Side-chain replacements in a minibinder against a phospholipase/carboxylesterase/thioesterase domain

The target is a phospholipase/carboxylesterase/thioesterase domain-containing protein from Bacteria candidate phyla.

Target sequence: MASDFPTKKGIHKMTLTLENENMMRYAIYIPKSYSPERAVPLIIALHYGGRVTPYYGKAFLEILIEPALKDLSAIIVAPDCPAGRWDNPKSESAVIQLLDNIKNHYAIDDKKVVLTGFSMGGIGTWYIAARHPELFSAAIPISATASTEDISMIKDIPLYVIHSKDDEVIPYKPVQAIVEQLKSREYPVEIIILNDITHYETYRFVGPLKKAIPWLKKIWER

Starting binder sequence: MLKLTPEDKKMYEKAKKSKNPVIKPLVKEFEELVKEGKNDKEAVEVFDTLSRIMDDFLIVEEIAKQ

A model of the two together, with the target as the first chain:
Amino acid sequence: MASDFPTKKGIHKMTLTLENENMMRYAIYIPKSYSPERAVPLIIALHYGGRVTPYYGKAFLEILIEPALKDLSAIIVAPDCPAGRWDNPKSESAVIQLLDNIKNHYAIDDKKVVLTGFSMGGIGTWYIAARHPELFSAAIPISATASTEDISMIKDIPLYVIHSKDDEVIPYKPVQAIVEQLKSREYPVEIIILNDITHYETYRFVGPLKKAIPWLKKIWER
Amino acid sequence: MLKLTPEDKKMYEKAKKSKNPVIKPLVKEFEELVKEGKNDKEAVEVFDTLSRIMDDFLIVEEIAKQ
């Protein structure tokens, strides 16, 4: 009997039927050592904007998230954005439904769920993390800013913020100011400021993102 | 010739009106590539970059309005 929920290592194309009956495409990465008897971390990865093609999230997973984070031995899911943007109630609901579906079919350590995203997906990372402090052990927004509302709501979730000084689309100074504001509240936030990387050189964020692994492991030891 | 969806055309019309120093050169580059007619792959790549940039700027503008 073929399984609709693969356990073989690698990246698989998947679909989820949402509560509104729409189909959402996503990619899932299964780590080499996955076993249903040993719970693993879960990473939800939110892609950048642009011309949406089927499995756009898979492309994002392949160019940045898997090469950076594969050493966590986590399941990684990268959905296609259902509503044009991640920072709205419809997309928020879809991400939560995906999270629940994965938890129901895979052995996930509920204390090791991470939300990450780049650009549009990083903005979505702020938005969704702010509204669901109980669901995520960490959030990693990359090349993104946050709304005043998100900043006022965010609590409990450690943040690892990655941004380039040379980002020509989303200036780093407002993002740095957001992090300084959070630090003045003694909020658990780290910011990694990069140099000489433009907004659209997504592949160049692999190295910087990989450096989040020791930080995540430290968070999870607590 | 690129086949543009209605969404592509809407984005493109907005991009053409932009005075943004990141958007303007990309619009110009795209239009030059289309006019030449020989660089379909390169024209698609520039248009995809433009689409990503336009999405990013529109989102940032909306956040700034709060």

All structures and changes in binding described here are computed predictions, not laboratory measurements.

Round 1 combines R52M and V60A, both in binder helix 3, and is predicted to be deleterious. In the starting design, Arg52 lies against target Tyr48, Gly49 and Tyr200 and hydrogen-bonds to Thr202, while Val60 touches target Ile170. The variant cannot be placed reliably on the target, so its contacts cannot show which replacement is responsible. The starting design remains the parent, the design on which the next round builds.

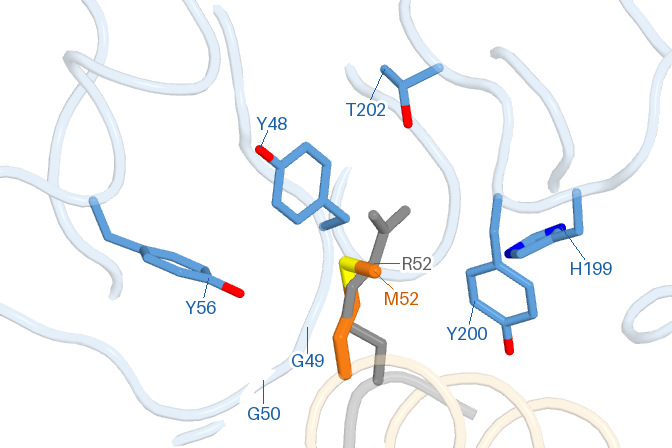
R52M near target Tyr48, Gly49, Tyr200 and Thr202, with the old side chain gray, the new one orange and target residues blue. The close-ups each come from a single predicted structure, whose polar contacts are dashed; only those that persist from model to model count as bonds in the text.

In round 2, V60A is paired with A64L, and the modelled interface improves. Ala60 keeps the contact with target Ile170. Ala64 had no consistent partner, whereas Leu64 reaches target Thr145, Pro171 and Pro174, and binder Asp56 gains a hydrogen bond to the backbone of target Gly49. Covering the nonpolar proline rings with leucine is a plausible source of the gain, although neither replacement is tested alone. Both are carried forward.

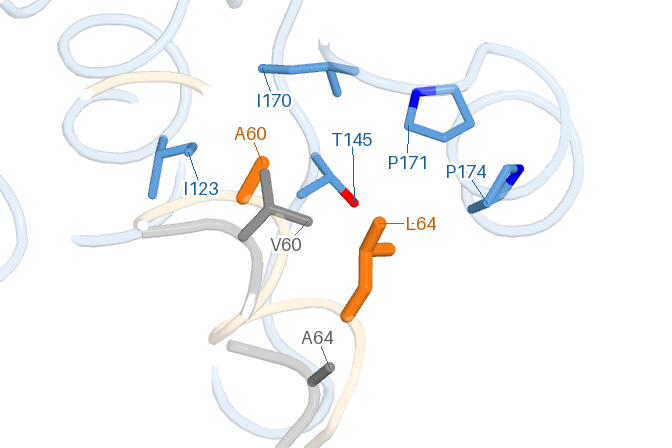
V60A and A64L with target Thr145, Ile170, Pro171 and Pro174.

Round 3 introduces V22A and D55T, a pair favored by the calculation. In helix 2, Ala22 rests against target Glu168 as valine did. In helix 3, Thr55 stays against target Gly49 but gives up the aspartate's hydrogen bond to the Gly50 backbone. The contacts do not explain the gain; one possibility is that removing a charge next to binder Asp56 makes this segment easier to bury. Both replacements enter the parent.

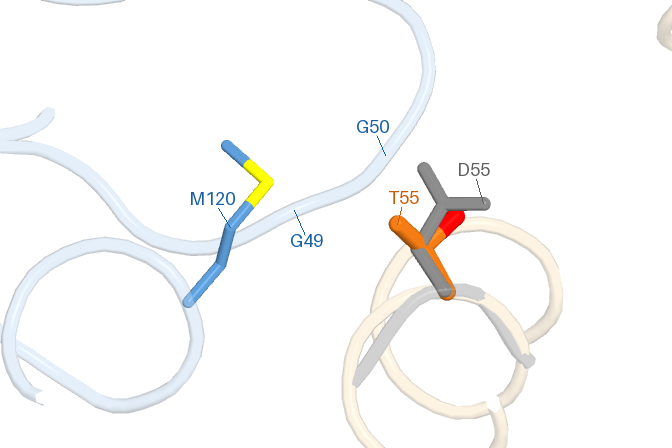
D55T beside target Gly49, Gly50 and Met120.

V44R, in round 4, is predicted to be neutral. Val44 of helix 3 only grazes target Arg51, and arginine puts a second positive charge near it. Binder Phe47, Asp48 and Ser51 each lose an interaction with Arg51, including the Asp48 salt bridge, yet these losses carry no evident net cost. The parent is kept.

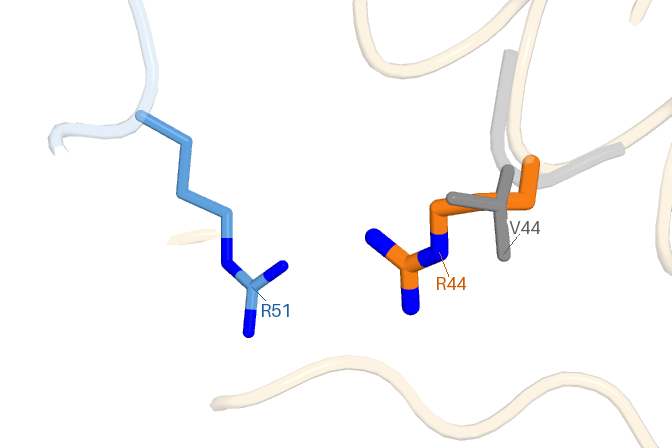
V44R next to target Arg51.

Round 5 tests D56W with L64W and is predicted to be severely damaging. In the parent, Asp56 hydrogen-bonds to target Ser119 and His199 and to the backbone of Gly49 and Met120, while Leu64 covers target Thr145, Pro171 and Pro174. The variant has no dependable binding position. Tryptophan probably neither fits the polar site around Asp56 nor replaces its hydrogen bonds, though bulk at position 64 may also contribute. Neither replacement is retained.

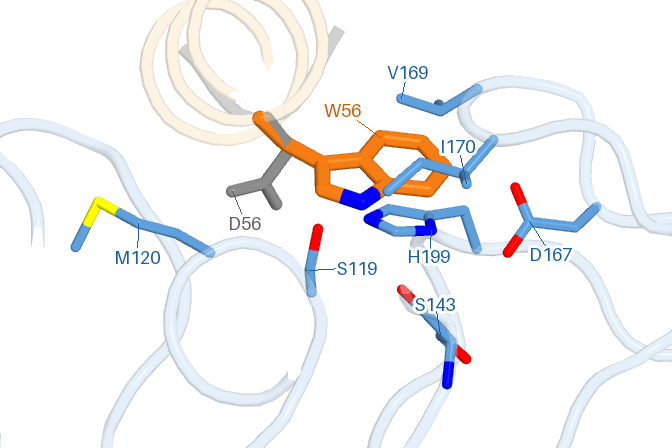
D56W, laid onto the parent's pose, among target Ser119, Met120, Val169 and His199.

With F47M and F57L in round 6, the modelled interface deteriorates. Both positions lie in helix 3. Phe47 leans on target Arg51, which Met47 scarcely reaches, while Leu57 makes fuller contact with target Val169 than Phe57 did. Binder Leu64 also loses target Pro171. Removing an aromatic ring from beside the arginine may outweigh the closer fit at position 57, but the effects are not separated. The parent stands.

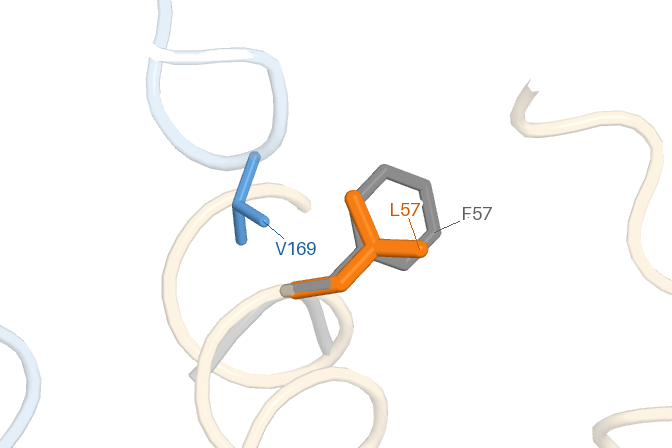
F57L beside target Val169.

Round 7, A60E with L64F, is strongly disfavored by the calculation. Ala60 had contacted target Ile170, and Leu64 the patch around target Pro171, but no credible complex emerges for the variant. Glutamate would bring both charge and length against a hydrophobic side chain, and a rigid phenyl ring may suit the proline patch less well than leucine. Either could be responsible, and both are discarded.

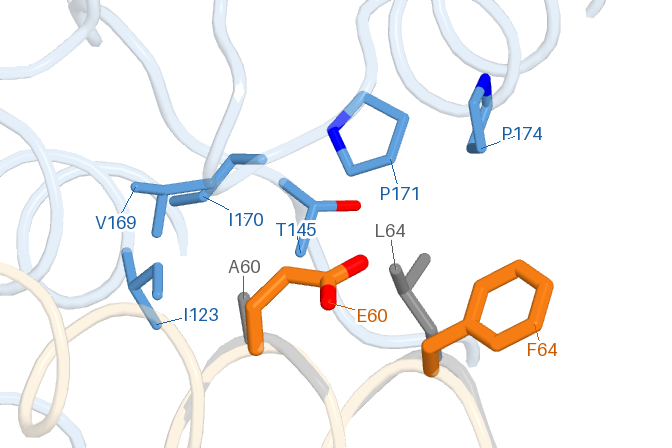
A60E and L64F with target Thr145, Ile170, Pro171 and Pro174.

Round 8 joins L26F to R52M and is predicted to be beneficial. Leu26 in helix 2 had no stable target contact, whereas Phe26 meets target Tyr200. Met52 gives up the arginine's hydrogen bonds to target Thr202 and the His199 backbone, keeps Tyr48 and Gly49, and adds Phe118 and Tyr200. Nonpolar packing on these aromatic residues plausibly compensates for the lost bonds, although the credit belongs to the pair. R52M also appeared in round 1, so its outcome must be read with its accompanying changes. Both replacements pass into the parent.

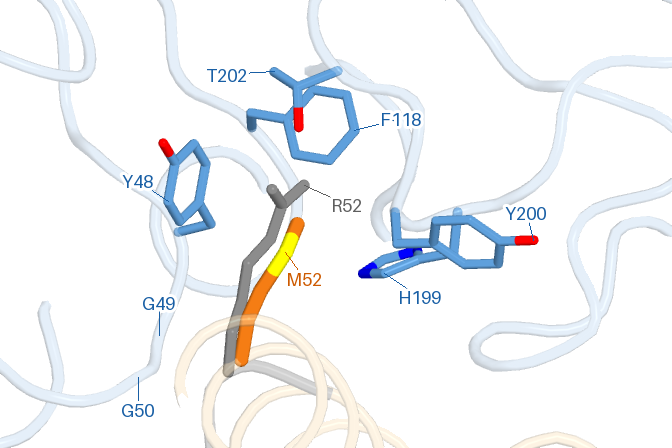
R52M among target Tyr48, Gly49, Phe118 and Tyr200.

In round 9, F57Y and A60M make the modelled interface deteriorate sharply. Tyr57, like phenylalanine, only brushes target Val169, and Met60 still touches target Ile170. Elsewhere, binder Ile59 gains target Ile123, but binder Met52, Ile63 and Leu64 lose target Gly49, Ala146 and Thr145, respectively. The longer methionine may keep helix 3 from seating closely, though the added hydroxyl at position 57 cannot be excluded as a cause. The pair is dropped.

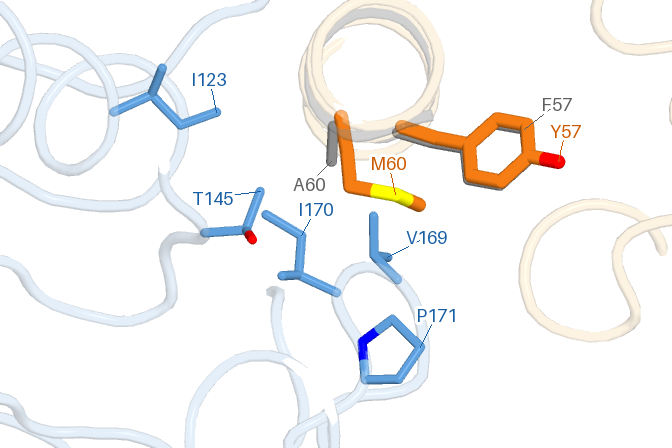
A60M and F57Y near target Ile123, Thr145, Val169 and Ile170.

F47Q alone, in round 10, is predicted to be deleterious. Gln47 does not maintain the contact that phenylalanine made with target Arg51. Binder Asp8, Ala22 and Phe26 also lose their packing against target Arg51, Glu168 and Tyr200, respectively, while helix 3 picks up other contacts. This pattern suggests a shifted pose and, in agreement with round 6, a useful role for the ring beside Arg51. Phe47 stays.

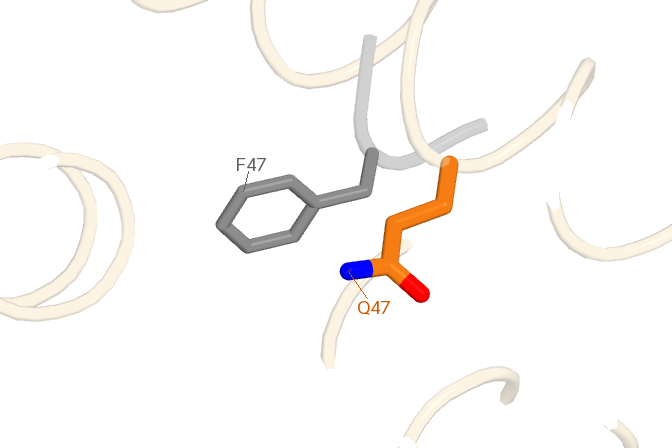
F47Q with the parent binder laid onto the new pose, where no target residue is near enough to be drawn.

Round 11 makes the single replacement T55R, which is predicted to be highly damaging. Thr55 sits against target Gly49, whereas Arg55 finds no lasting partner. As in round 10, binder Asp8, Ala22 and Phe26 lose packing contacts, and Asp56 gains a hydrogen bond to target Tyr200. A long, positive side chain seems poorly suited to a position so near the target's glycine loop. The parent keeps threonine.

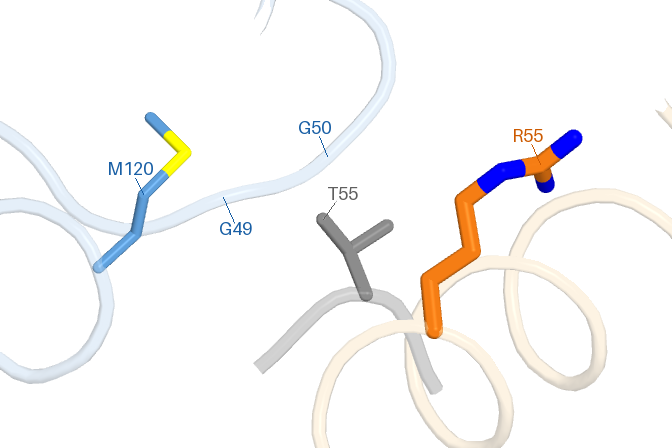
T55R beside target Gly49, Gly50 and Met120.

D8N and I59T, in round 12, are heavily disfavored by the calculation. Asp8 of helix 1 forms a salt bridge with target Arg51, and Ile59 of helix 3 lies against target Arg85 and Met120. The variant's placement is too uncertain to assign contacts. Asparagine removes the charge needed for the salt bridge, and threonine offers less nonpolar surface than isoleucine, so either loss could matter. Neither replacement is adopted.

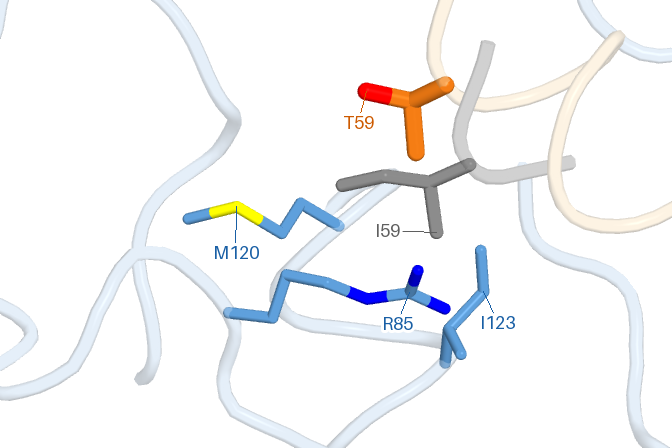
I59T, laid onto the parent's pose, with target Arg85, Met120 and Ile123.

Round 13 combines T55D with D56E and is predicted to be strongly deleterious. The parent's Thr55 contact with target Gly49 and its Asp56 hydrogen bonds give way to a complex with no well-defined arrangement. Because earlier designs formed an interface with Asp55, suspicion falls mainly on Glu56, whose extra methylene could misalign the carboxylate with target Ser119 and His199. That replacement is not tested alone, however. The parent is unchanged.

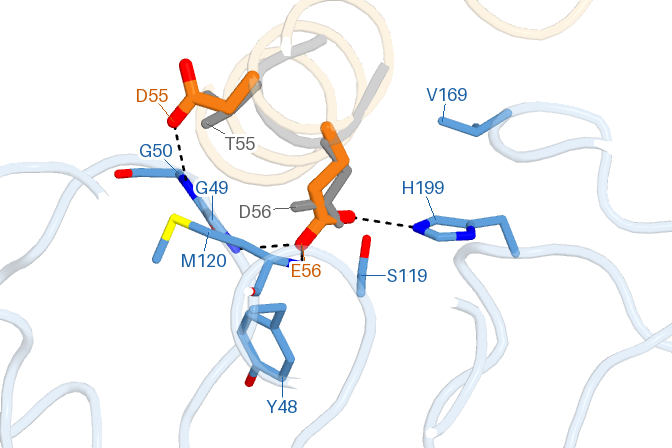
D56E and T55D among target Gly49, Gly50, Ser119, Met120 and His199.

When A22T and A60E are made in round 14, the modelled interface deteriorates greatly. The two alanines had touched target Glu168 and Ile170, respectively, and the variant cannot be positioned with confidence. Position 22 previously accommodated valine, which is similar in size to threonine, while Glu60 also featured in round 7. A charge against Ile170 is therefore the likelier cause. Both alanines are kept.

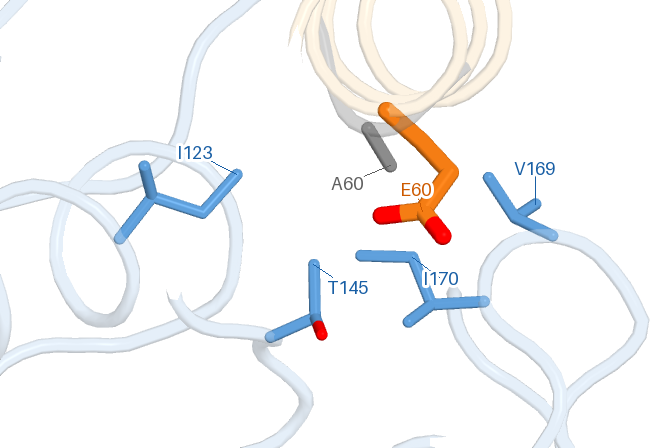
A60E near target Ile123, Thr145, Val169 and Ile170.

In round 15, N20K is predicted to be tolerated, with no clear gain or loss. Asn20, in the loop before helix 2, has only marginal contact with target Glu168. Lysine could in principle pair with that carboxylate, but it forms no persistent contact, which shows that a nearby opposite charge does not guarantee a salt bridge. The parent retains Asn20.

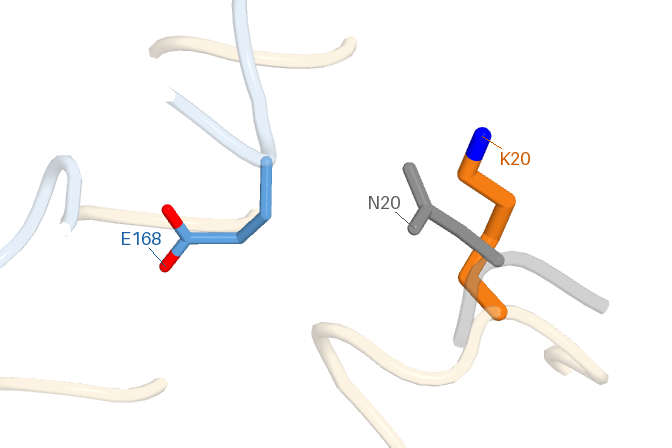
N20K near target Glu168.

Round 16 tests P25K, which is predicted to be advantageous. Pro25 in helix 2 had no regular target contact, and Lys25 only skims target Tyr200. The clearer changes lie elsewhere: binder Asn20 gains a hydrogen bond to the backbone of target Glu168, and binder Phe57 settles against target Val169. The benefit is probably indirect, perhaps because removing proline lets helix 2 and the preceding loop adjust. Lys25 joins the parent.

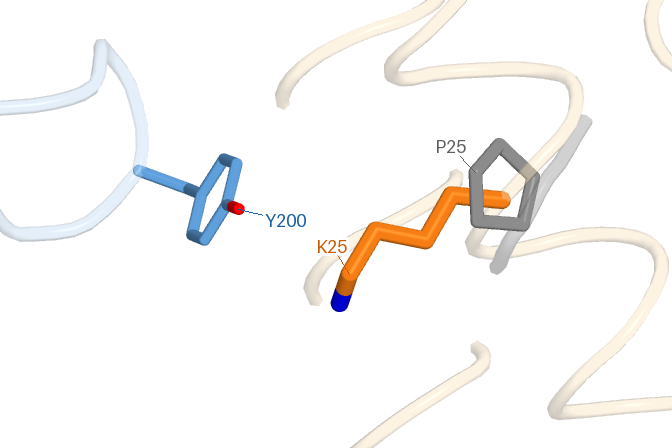
P25K near target Tyr200.

M52I, in round 17, leaves the modelled interface about as good as before. Ile52 keeps target Tyr48 and Gly49 but does not reach Phe118 or Tyr200 as methionine does. A shorter, branched nonpolar side chain thus appears sufficient in this background. With no clear gain, the parent keeps Met52.

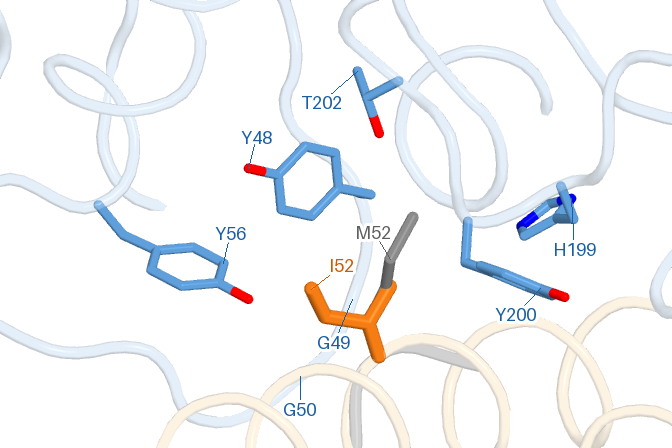
M52I with target Tyr48, Gly49, His199 and Tyr200.

Round 18 introduces D48W and is predicted to be neutral. The salt bridge from Asp48 in helix 3 to target Arg51 is exchanged for packing by the indole ring. Binder Asp8 and Phe47 no longer pack against that arginine, and binder Ser51 loses target Gly50. The new contact may roughly offset those it displaces, and the replacement is not carried forward.

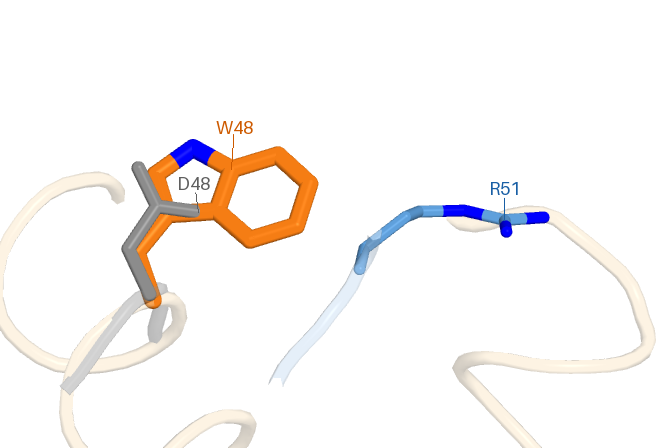
D48W beside target Arg51.

The best design overall is the parent established in round 16, which carries V22A, P25K, L26F, R52M, D55T, V60A and A64L. Its interface is modelled with confidence and is predicted to be far better than that of the starting design.

Final binder sequence: MLKLTPEDKKMYEKAKKSKNPAIKKFVKEFEELVKEGKNDKEAVEVFDTLSMIMTDFLIAEEILKQ

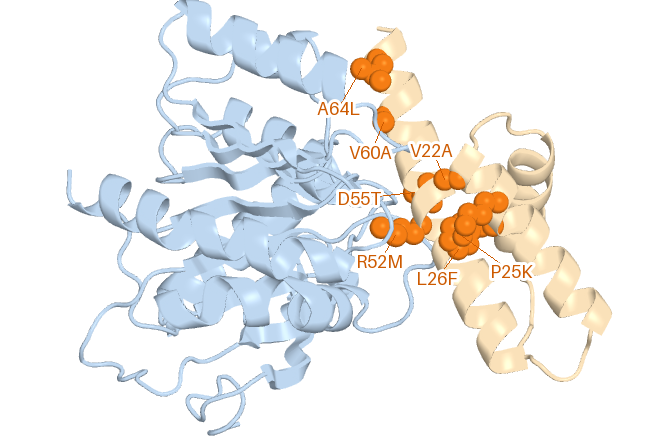
The whole final complex, with the target pale blue, the binder pale orange and side chains that differ from the start as orange spheres.

The predictions favor a binder that engages this target mainly through helix 3, with a short acidic side chain at the center of the interface. Binder Asp56 hydrogen-bonds to target Ser119, His199 and the backbone of Gly49 and Met120. Nearby positions do best with compact residues, Thr55 against target Gly49 and Ala60 against target Ile170. Nonpolar side chains surround them: methionine or isoleucine at position 52 by target Tyr48, Ile53 and Phe57 on target Val169, Ile59 and Ile63 around target Ile123, and Leu64 on target Pro171 and Pro174.

Toward the edges, the favored design surrounds target Arg51 with the ring of Phe47 and the carboxylates of Asp8 and Asp48, although tryptophan is tolerated at position 48. Binder Glu62 pairs with target Arg85. In helix 2, the calculation prefers lysine to proline at position 25, alongside Ala22 on target Glu168 and Phe26 on target Tyr200.

The predictions argue directly against arginine at binder position 55 and glutamine at position 47. On the less certain evidence of paired replacements, they also argue against enlarging Asp56, placing a long or charged side chain at position 60, putting an aromatic residue at position 64, and removing the Asp8 charge together with the nonpolar bulk of Ile59.